# Mutating a minibinder against a bacterial oxidoreductase

An arginine projects from a strand of the target, a bacterial oxidoreductase FAD/NAD(P)-binding protein, placing a positive charge in a site that also offers a methionine, a tryptophan and the end of the chain. A 90-residue helical minibinder was varied against this site. All structures and outcomes were computed, and none was measured in an experiment.

Target sequence: MKQIPFILQSKNKLTHDVYELVFTVPESIEVQPGQFVMFVLPKSGLKRAYSIAHTDGQTFTFIIKQIEWGLGSTEICSLETGEDIIGMVPLGHFVLRDTPSPKLFIGTGTGFAPLYAMIRALEESQSWVKSHFIFGVREQKDSFYLDELQRIQKKYPTFSFELSLSRENIPWFAHGYVTDFLKNPETVNQFSEFYLCGSPAMVQDTRAKLEELGVPKEQVFFEQY

Starting binder: SIEEAVEKLKKILIKAFSKEPGSSEEDVEIRLLGFSKEQLYGIAEDLEFLAKKYNSTKDPEDKKKVAKFVAAQFGIKSLKTAENVLEAAN

A model of the two together, with the target as the first chain:
Amino acid sequence: MKQIPFILQSKNKLTHDVYELVFTVPESIEVQPGQFVMFVLPKSGLKRAYSIAHTDGQTFTFIIKQIEWGLGSTEICSLETGEDIIGMVPLGHFVLRDTPSPKLFIGTGTGFAPLYAMIRALEESQSWVKSHFIFGVREQKDSFYLDELQRIQKKYPTFSFELSLSRENIPWFAHGYVTDFLKNPETVNQFSEFYLCGSPAMVQDTRAKLEELGVPKEQVFFEQY
Amino acid sequence: SIEEAVEKLKKILIKAFSKEPGSSEEDVEIRLLGFSKEQLYGIAEDLEFLAKKYNSTKDPEDKKKVAKFVAAQFGIKSLKTAENVLEAAN
């Protein structure tokens, strides 16, 4: 674990309350997919953990929801390009396992970030591991990075994804909660590692359903947001 | 320290849940699975800020903000249980 400056290179609004922040660091840092940075916020001195959505070791991408009442998220989303922030990196134990096992990723909202890091690591290593990503949001307007997921799916035929909308029924997208995918045991039986990240409700419901279906707890990895 | 803040948060949650029939210390531990200590530290800091604001204002709206924050962070469906967290924090 190192304490280093992260220099903001770009900030893009992905939805009404979700931002993409891209930083550079002065020296290359080795990170496992799924790990996070604990930032020390320069004005408040507060410490907040954010999952790395993607990195090449020198450039770090974060997907951060600005939460009403969240002091840290408000401050970090207010950073201006060229400002720096001290971060402790790498941290976290929610990491992609290096196995050939078929992998199911289930994420809601900004729980997307660590799962996207895992998917990009599979893509960049040119792994042909069977994988599927279920990305759950309330409405289509709350989604992001769909063009990136489509690019990966076109390039790597062993990867697929779907967007599940809990509050809209739109052609081309699933309608319902991400746990609806788990209703069919034959579908679940195609996978042997499960990576969950998002709201506590989604994580707890999904873990319970996987247990009911007989999935060993040791094959279910999760982080709550 | 981070560990002290996390332990204090755990104790607050245990106290709040003990006011509900059928709740236990294990229920709190299960709800905290999947949070890193760093995530829990941030939540503890936000809770402390919100609780201090309510204690200074005594505004019922500030009490509701604490309850809504806790409910969202831990997936608590009962706002009464979430309000008990503020009482336990004091």

Helix 3 of the binder supplied much of the starting interface. Its E45 and D46 formed salt bridges with that arginine, target R48, while its E38 and Y41 lay against target M38. The preceding loop met the backbone of target Q224. Each trial was made on, and compared with, the best design so far, called the working design.

## Trial 1: D46I and L50Y

In the D46I and L50Y variant, the binder's predicted hold on the target was far weaker. On helix 3, binder D46 had paired with target R48, and binder L50 had only grazed target W69. The variant could not be placed reliably. Losing the charge pair was a plausible cause, although this trial could not separate the mutations.

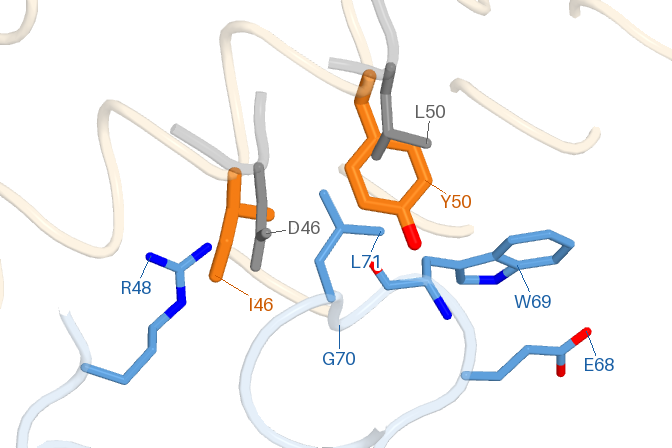
D46I and L50Y laid onto the earlier pose, with old side chains in gray, new ones in orange, and target residues including R48, W69 and L71 in blue. Dashes in these pictures mark polar contacts in a single prediction; only those that persist from model to model count as bonds in the text.

## Trial 2: R31Y and E38H

Together, R31Y and E38H lowered the predicted affinity. Binder R31, on helix 2, had hydrogen-bonded through its backbone to target Q224, and binder E38 had rested on target F36 and M38. Either new ring may have fitted poorly where a flexible chain had been, but no dependable pose showed how.

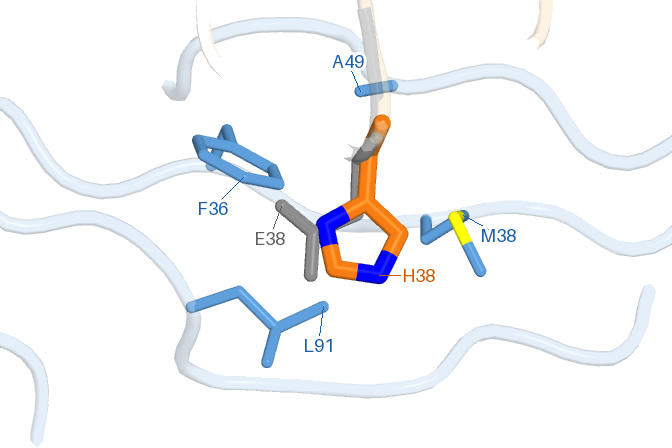
E38H beside target F36, M38, A49 and L91.

## Trial 3: D46I

The modelled interface for D46I alone was far worse than that of the working design. Isoleucine has no charge with which to pair with target R48, and the binder no longer had a well-defined position. This mutation was thus sufficient for a large loss without L50Y, probably because it removed the salt bridge.

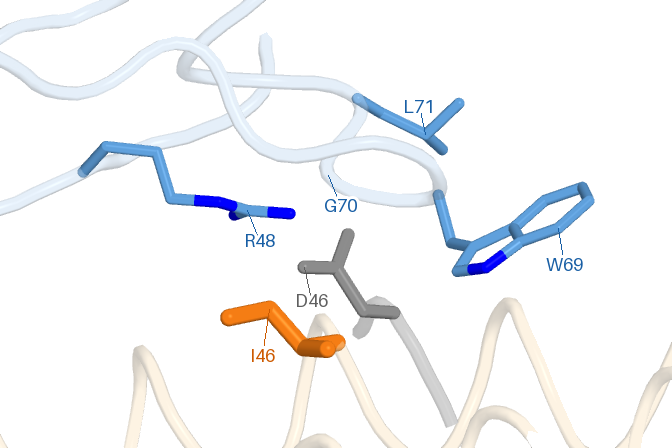
D46I laid onto the earlier pose, near target R48, W69 and L71.

## Trial 4: Y41E and D46E

The computed verdict on Y41E with D46E was strongly destabilizing for binding. Binder Y41 had covered target M38 and K47, and glutamate offers much less nonpolar surface. D46E kept the charge that had faced target R48 but lengthened its reach. With no trustworthy pose, either lost packing or a misplaced carboxylate could have been responsible.

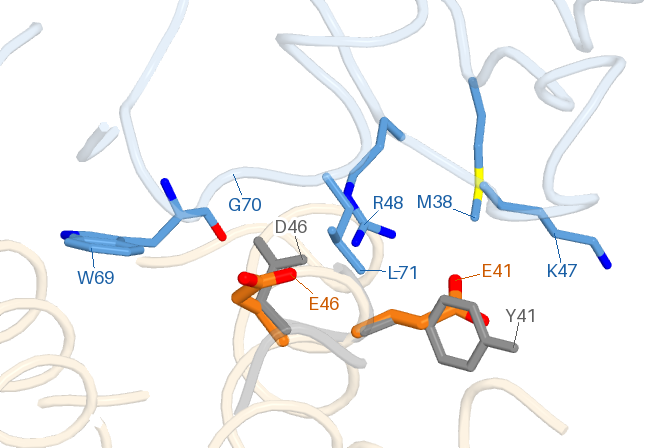
Y41E and D46E overlaid on the earlier pose, with target M38, K47, R48 and W69.

## Trial 5: E38V and D46I

With E38V and D46I, the binder's expected grip was much weaker. The mutations removed the glutamate lying on target F36 and M38 and the aspartate paired with target R48, and the pose became uncertain. Since D46I had done comparable harm alone, little could be learned about the valine.

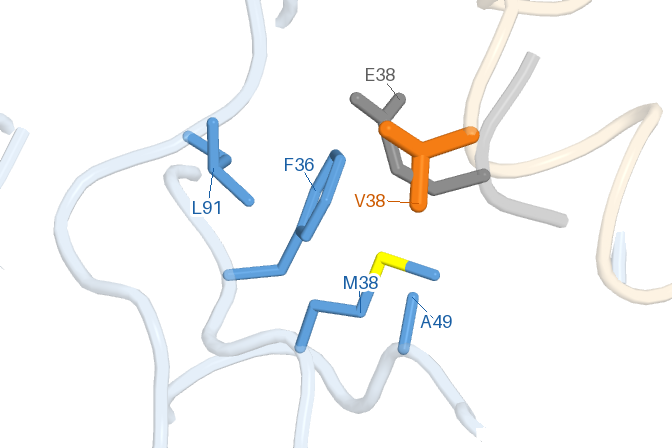
E38V overlaid on the earlier pose, beside target F36 and M38.

## Trial 6: Q39R

Q39R raised the predicted affinity. Binder Q39, on helix 3, had touched target E223 and hydrogen-bonded to the backbone of Q224. The arginine instead bonded to the backbone of target A49 and lay against Y225. Its greater length and flat, hydrogen-donating tip probably let it engage both a strand and the terminal tyrosine. Q39R was carried forward.

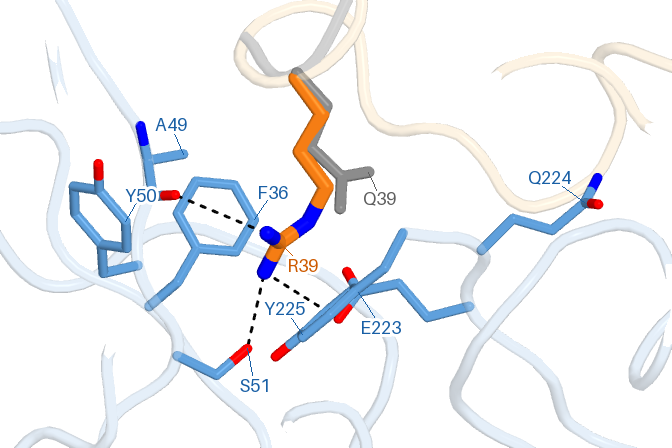
Q39R among target A49, S51, E223, Q224 and Y225.

## Trial 7: G42Y

Against the target, G42Y was computed to fare far worse than the working design. Binder G42, on helix 3, had lightly brushed target K47 and R48, and the tyrosine variant found no convincing placement. Lacking a side chain, glycine presumably let the helix approach this strand more closely than a bulky ring would allow.

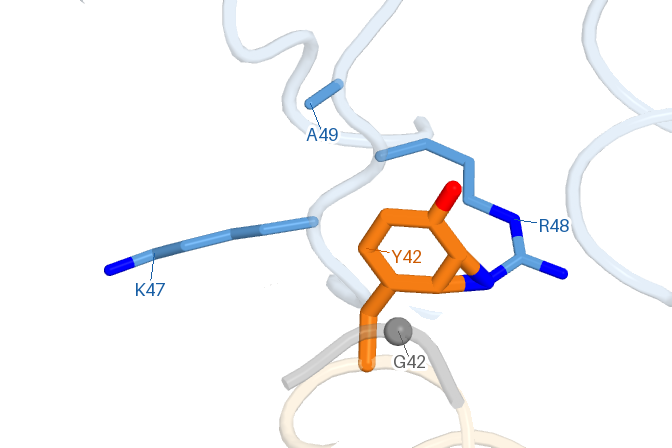
G42Y facing target K47, R48 and A49.

## Trial 8: E45D

E45D was judged about neutral for predicted binding. Binder E45 had leaned on target L46 and R48 and formed a salt bridge with the latter. The shorter aspartate gave up L46 but preserved both interactions with R48, suggesting that charge mattered more than length here. The working design kept E45.

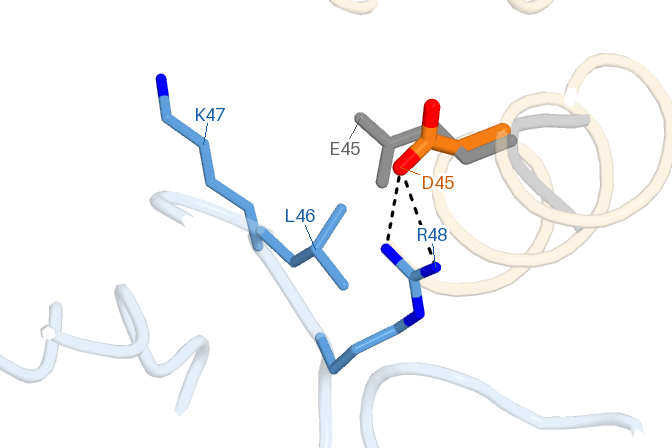
E45D next to target L46, K47 and R48.

## Trial 9: E45R

In the E45R variant, the modelled hold on the target was weaker. The salt bridge disappeared, and the new arginine only skimmed target L46 and R48. An added contact between binder R39 and target E223 did not compensate. Read alongside E45D, this pointed to a preference for negative charge opposite R48.

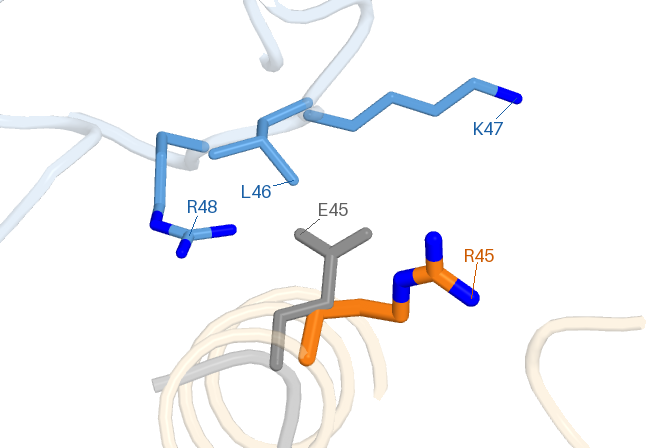
E45R next to target L46, K47 and R48.

## Trial 10: G34N

G34N sharply lowered the computed affinity. Binder G34, in the loop between helices 2 and 3, had made a backbone-to-backbone hydrogen bond with target Q224. Asparagine could make that bond in principle, yet no reliable complex emerged. The loop may have needed glycine's small size or conformational freedom to present its backbone.

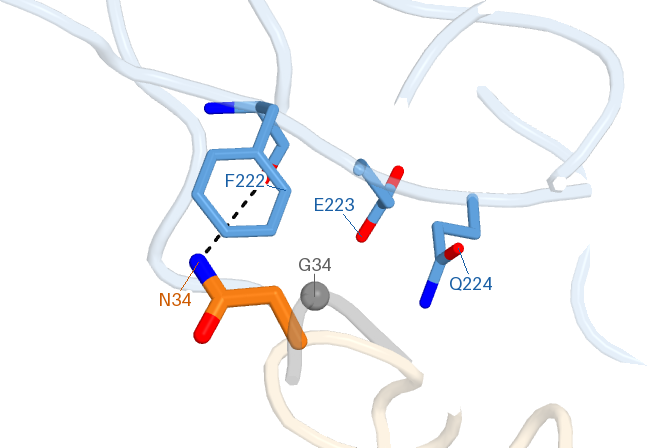
G34N alongside target F222, E223 and Q224.

## Trial 11: G75D

The predicted interface for G75D was about as good as that of the working design. Binder G75, in a loop, had sat at the fringe of target P200, A201 and Q204. Aspartate settled against A201, and binder F35 gained contact with target Y225. These additions brought no evident benefit, and the mutation was not kept.

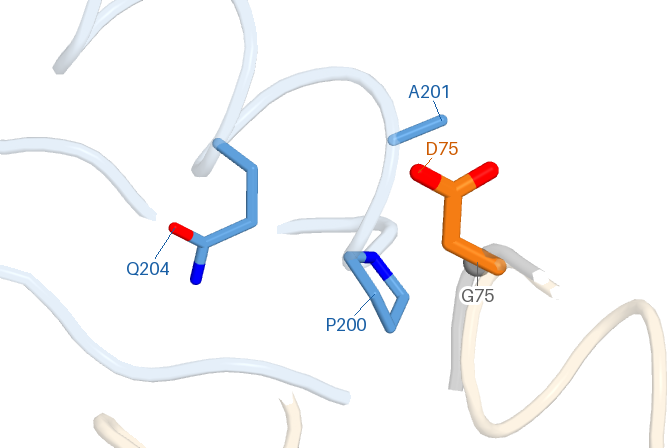
G75D near target P200, A201 and Q204.

## Trial 12: R31L

The verdict on R31L was stabilizing for predicted binding. The hydrogen bond to target Q224 survived, as it used the binder's backbone. The gains lay elsewhere: binder R39 hydrogen-bonded to target Y225, and binder V66 and F69, on helix 4, met target W69 and I67, respectively. Leucine may have adjusted how the helices sat, though its own contacts did not explain the improvement. R31L joined Q39R in the working design.

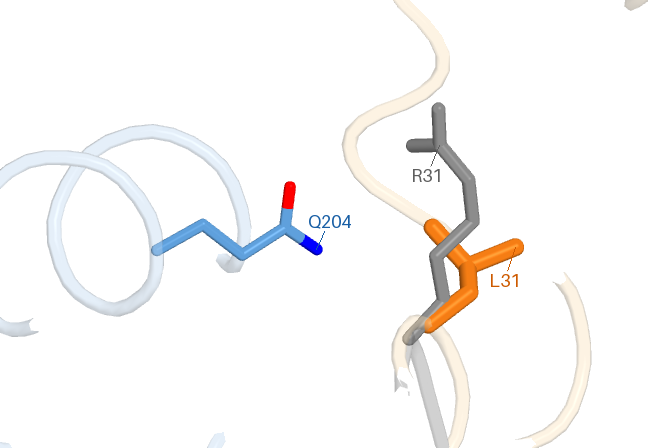
R31L with target Q204.

## Trial 13: E38I and G75I

With E38I and G75I, the binder was predicted to hold the target far more weakly. Binder E38 had lain across target F36 and M38, while binder G75 had scarcely reached the target helix bearing A201. The variant's position was unresolved. Isoleucine branches close to the backbone and might have crowded either site, but neither mutation was tested alone.

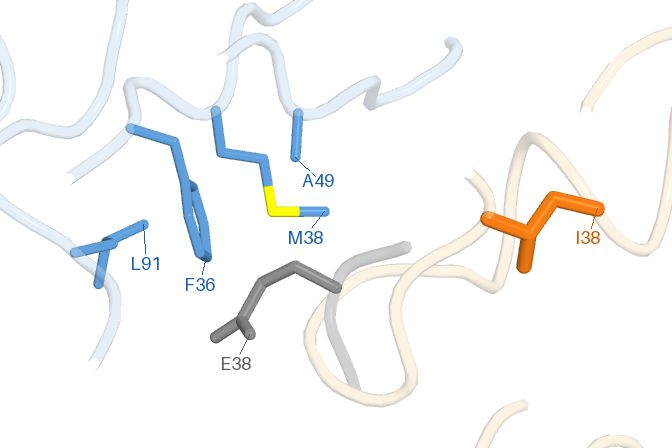
E38I laid onto the earlier pose, beside target F36, M38 and L91.

## Trial 14: K77R

K77R left the expected affinity essentially unchanged. Binder K77, in a loop, had made no persistent contact. Arginine formed a salt bridge with target D205, while the hydrogen bond from binder R39 to target Y225 was lost. The two changes may have offset each other, and K77 stayed.

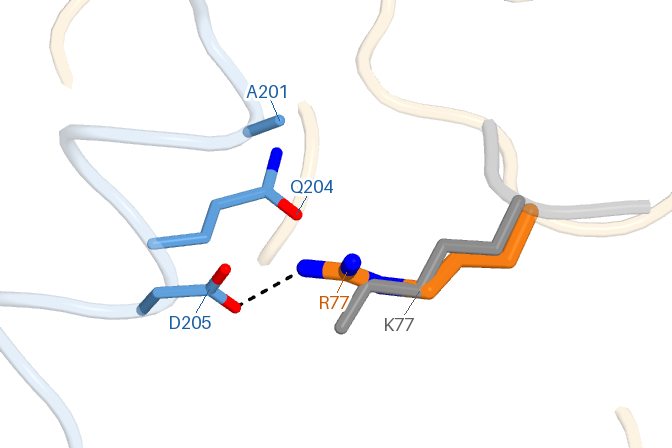
K77R near target A201, Q204 and D205.

## Trial 15: L33K

L33K came out roughly level with the working design in modelled binding. Binder L33, on helix 2, had rested on target F222 and bonded through its backbone to Q224. Lysine lost both contacts and brought a positive charge close to target R207. The contacts did not explain why this was tolerated, and the mutation was not retained.

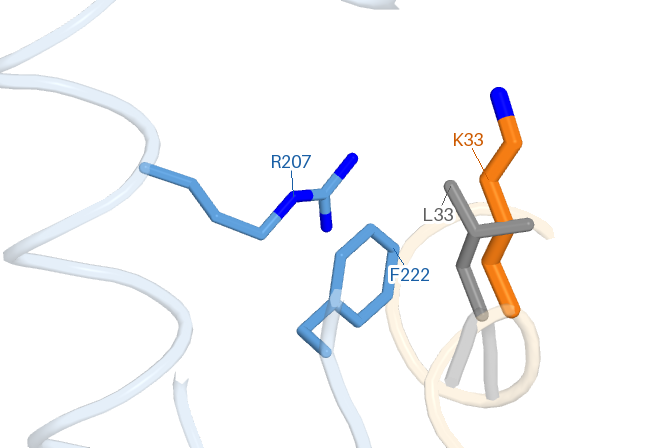
L33K beside target R207 and F222.

## Trial 16: I43K and D62I

The pair I43K and D62I was computed to stabilize binding. Neither binder position had been in steady contact with the target. On helix 3, K43 now hydrogen-bonded to the backbone of target Y225, whereas I62, on helix 4, still made no lasting contact. Binder R39 gained packing against target E223 and lost its hydrogen bond to Y225. A lysine plausibly suited the target's C-terminus, but an indirect contribution from D62I could not be excluded. Both were carried forward.

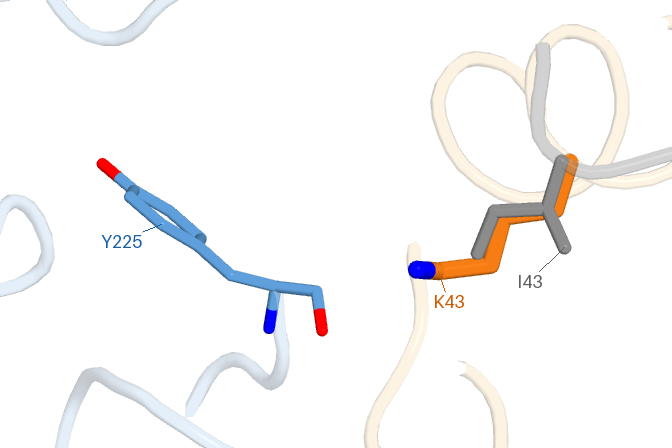
I43K with target Y225.

## Trial 17: E45D

When E45D was made in this newer background, the predicted hold was about the same. As before, aspartate lost touch with target L46 and maintained the salt bridge to R48, supporting the inference that either acid could serve. E45 remained.

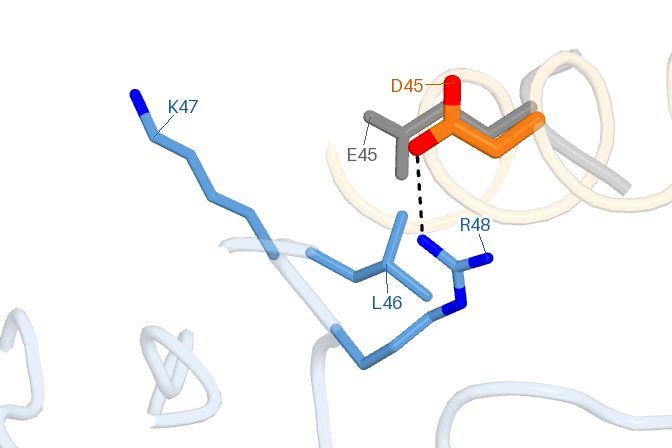
E45D facing target L46, K47 and R48.

## The design with R31L, Q39R, I43K and D62I

The best design overall carried these four mutations: SIEEAVEKLKKILIKAFSKEPGSSEEDVEILLLGFSKERLYGKAEDLEFLAKKYNSTKDPEIKKKVAKFVAAQFGIKSLKTAENVLEAAN

It was predicted to bind far better than the start, with a confidently modelled interface. In that model, binder R39 hydrogen-bonded to target S51 and the backbone of A49, formed a salt bridge with E223 and lay against Y225. Binder L50, K53, K65, V66 and F69 gathered around target W69, and binder K77 paired with target D205.

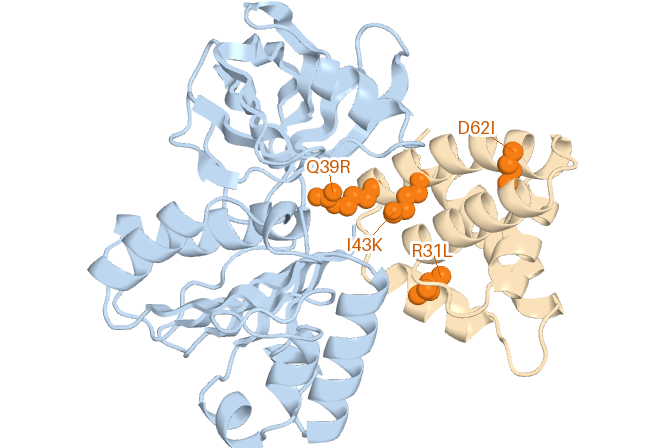
The whole final complex, with the target in pale blue, the binder in pale orange and the side chains that differ from the start as orange spheres.

## What this target wants from a binder

The predictions favored an interface carried by helix 3, with acids at binder positions 45 and 46 facing target R48. Either acid served at 45, while aspartate was the only supported choice at 46. They also favored arginine at 39, reaching target A49, E223 and Y225, and leucine at 31. Lysine at 43, beside the target's chain end, was favored in combination with isoleucine at 62.

Glycine was preferred at binder positions 34 and 42, where the backbone approached the target. The best model also retained E38 and Y41 over target M38 and surrounded target W69 with nonpolar and long side chains, although no trial isolated these contributions.

The predictions argued against isoleucine at 46, a positive charge at 45, and added bulk at 34 or 42. Extra contacts from binder positions 75 and 77 offered no clear predicted gain.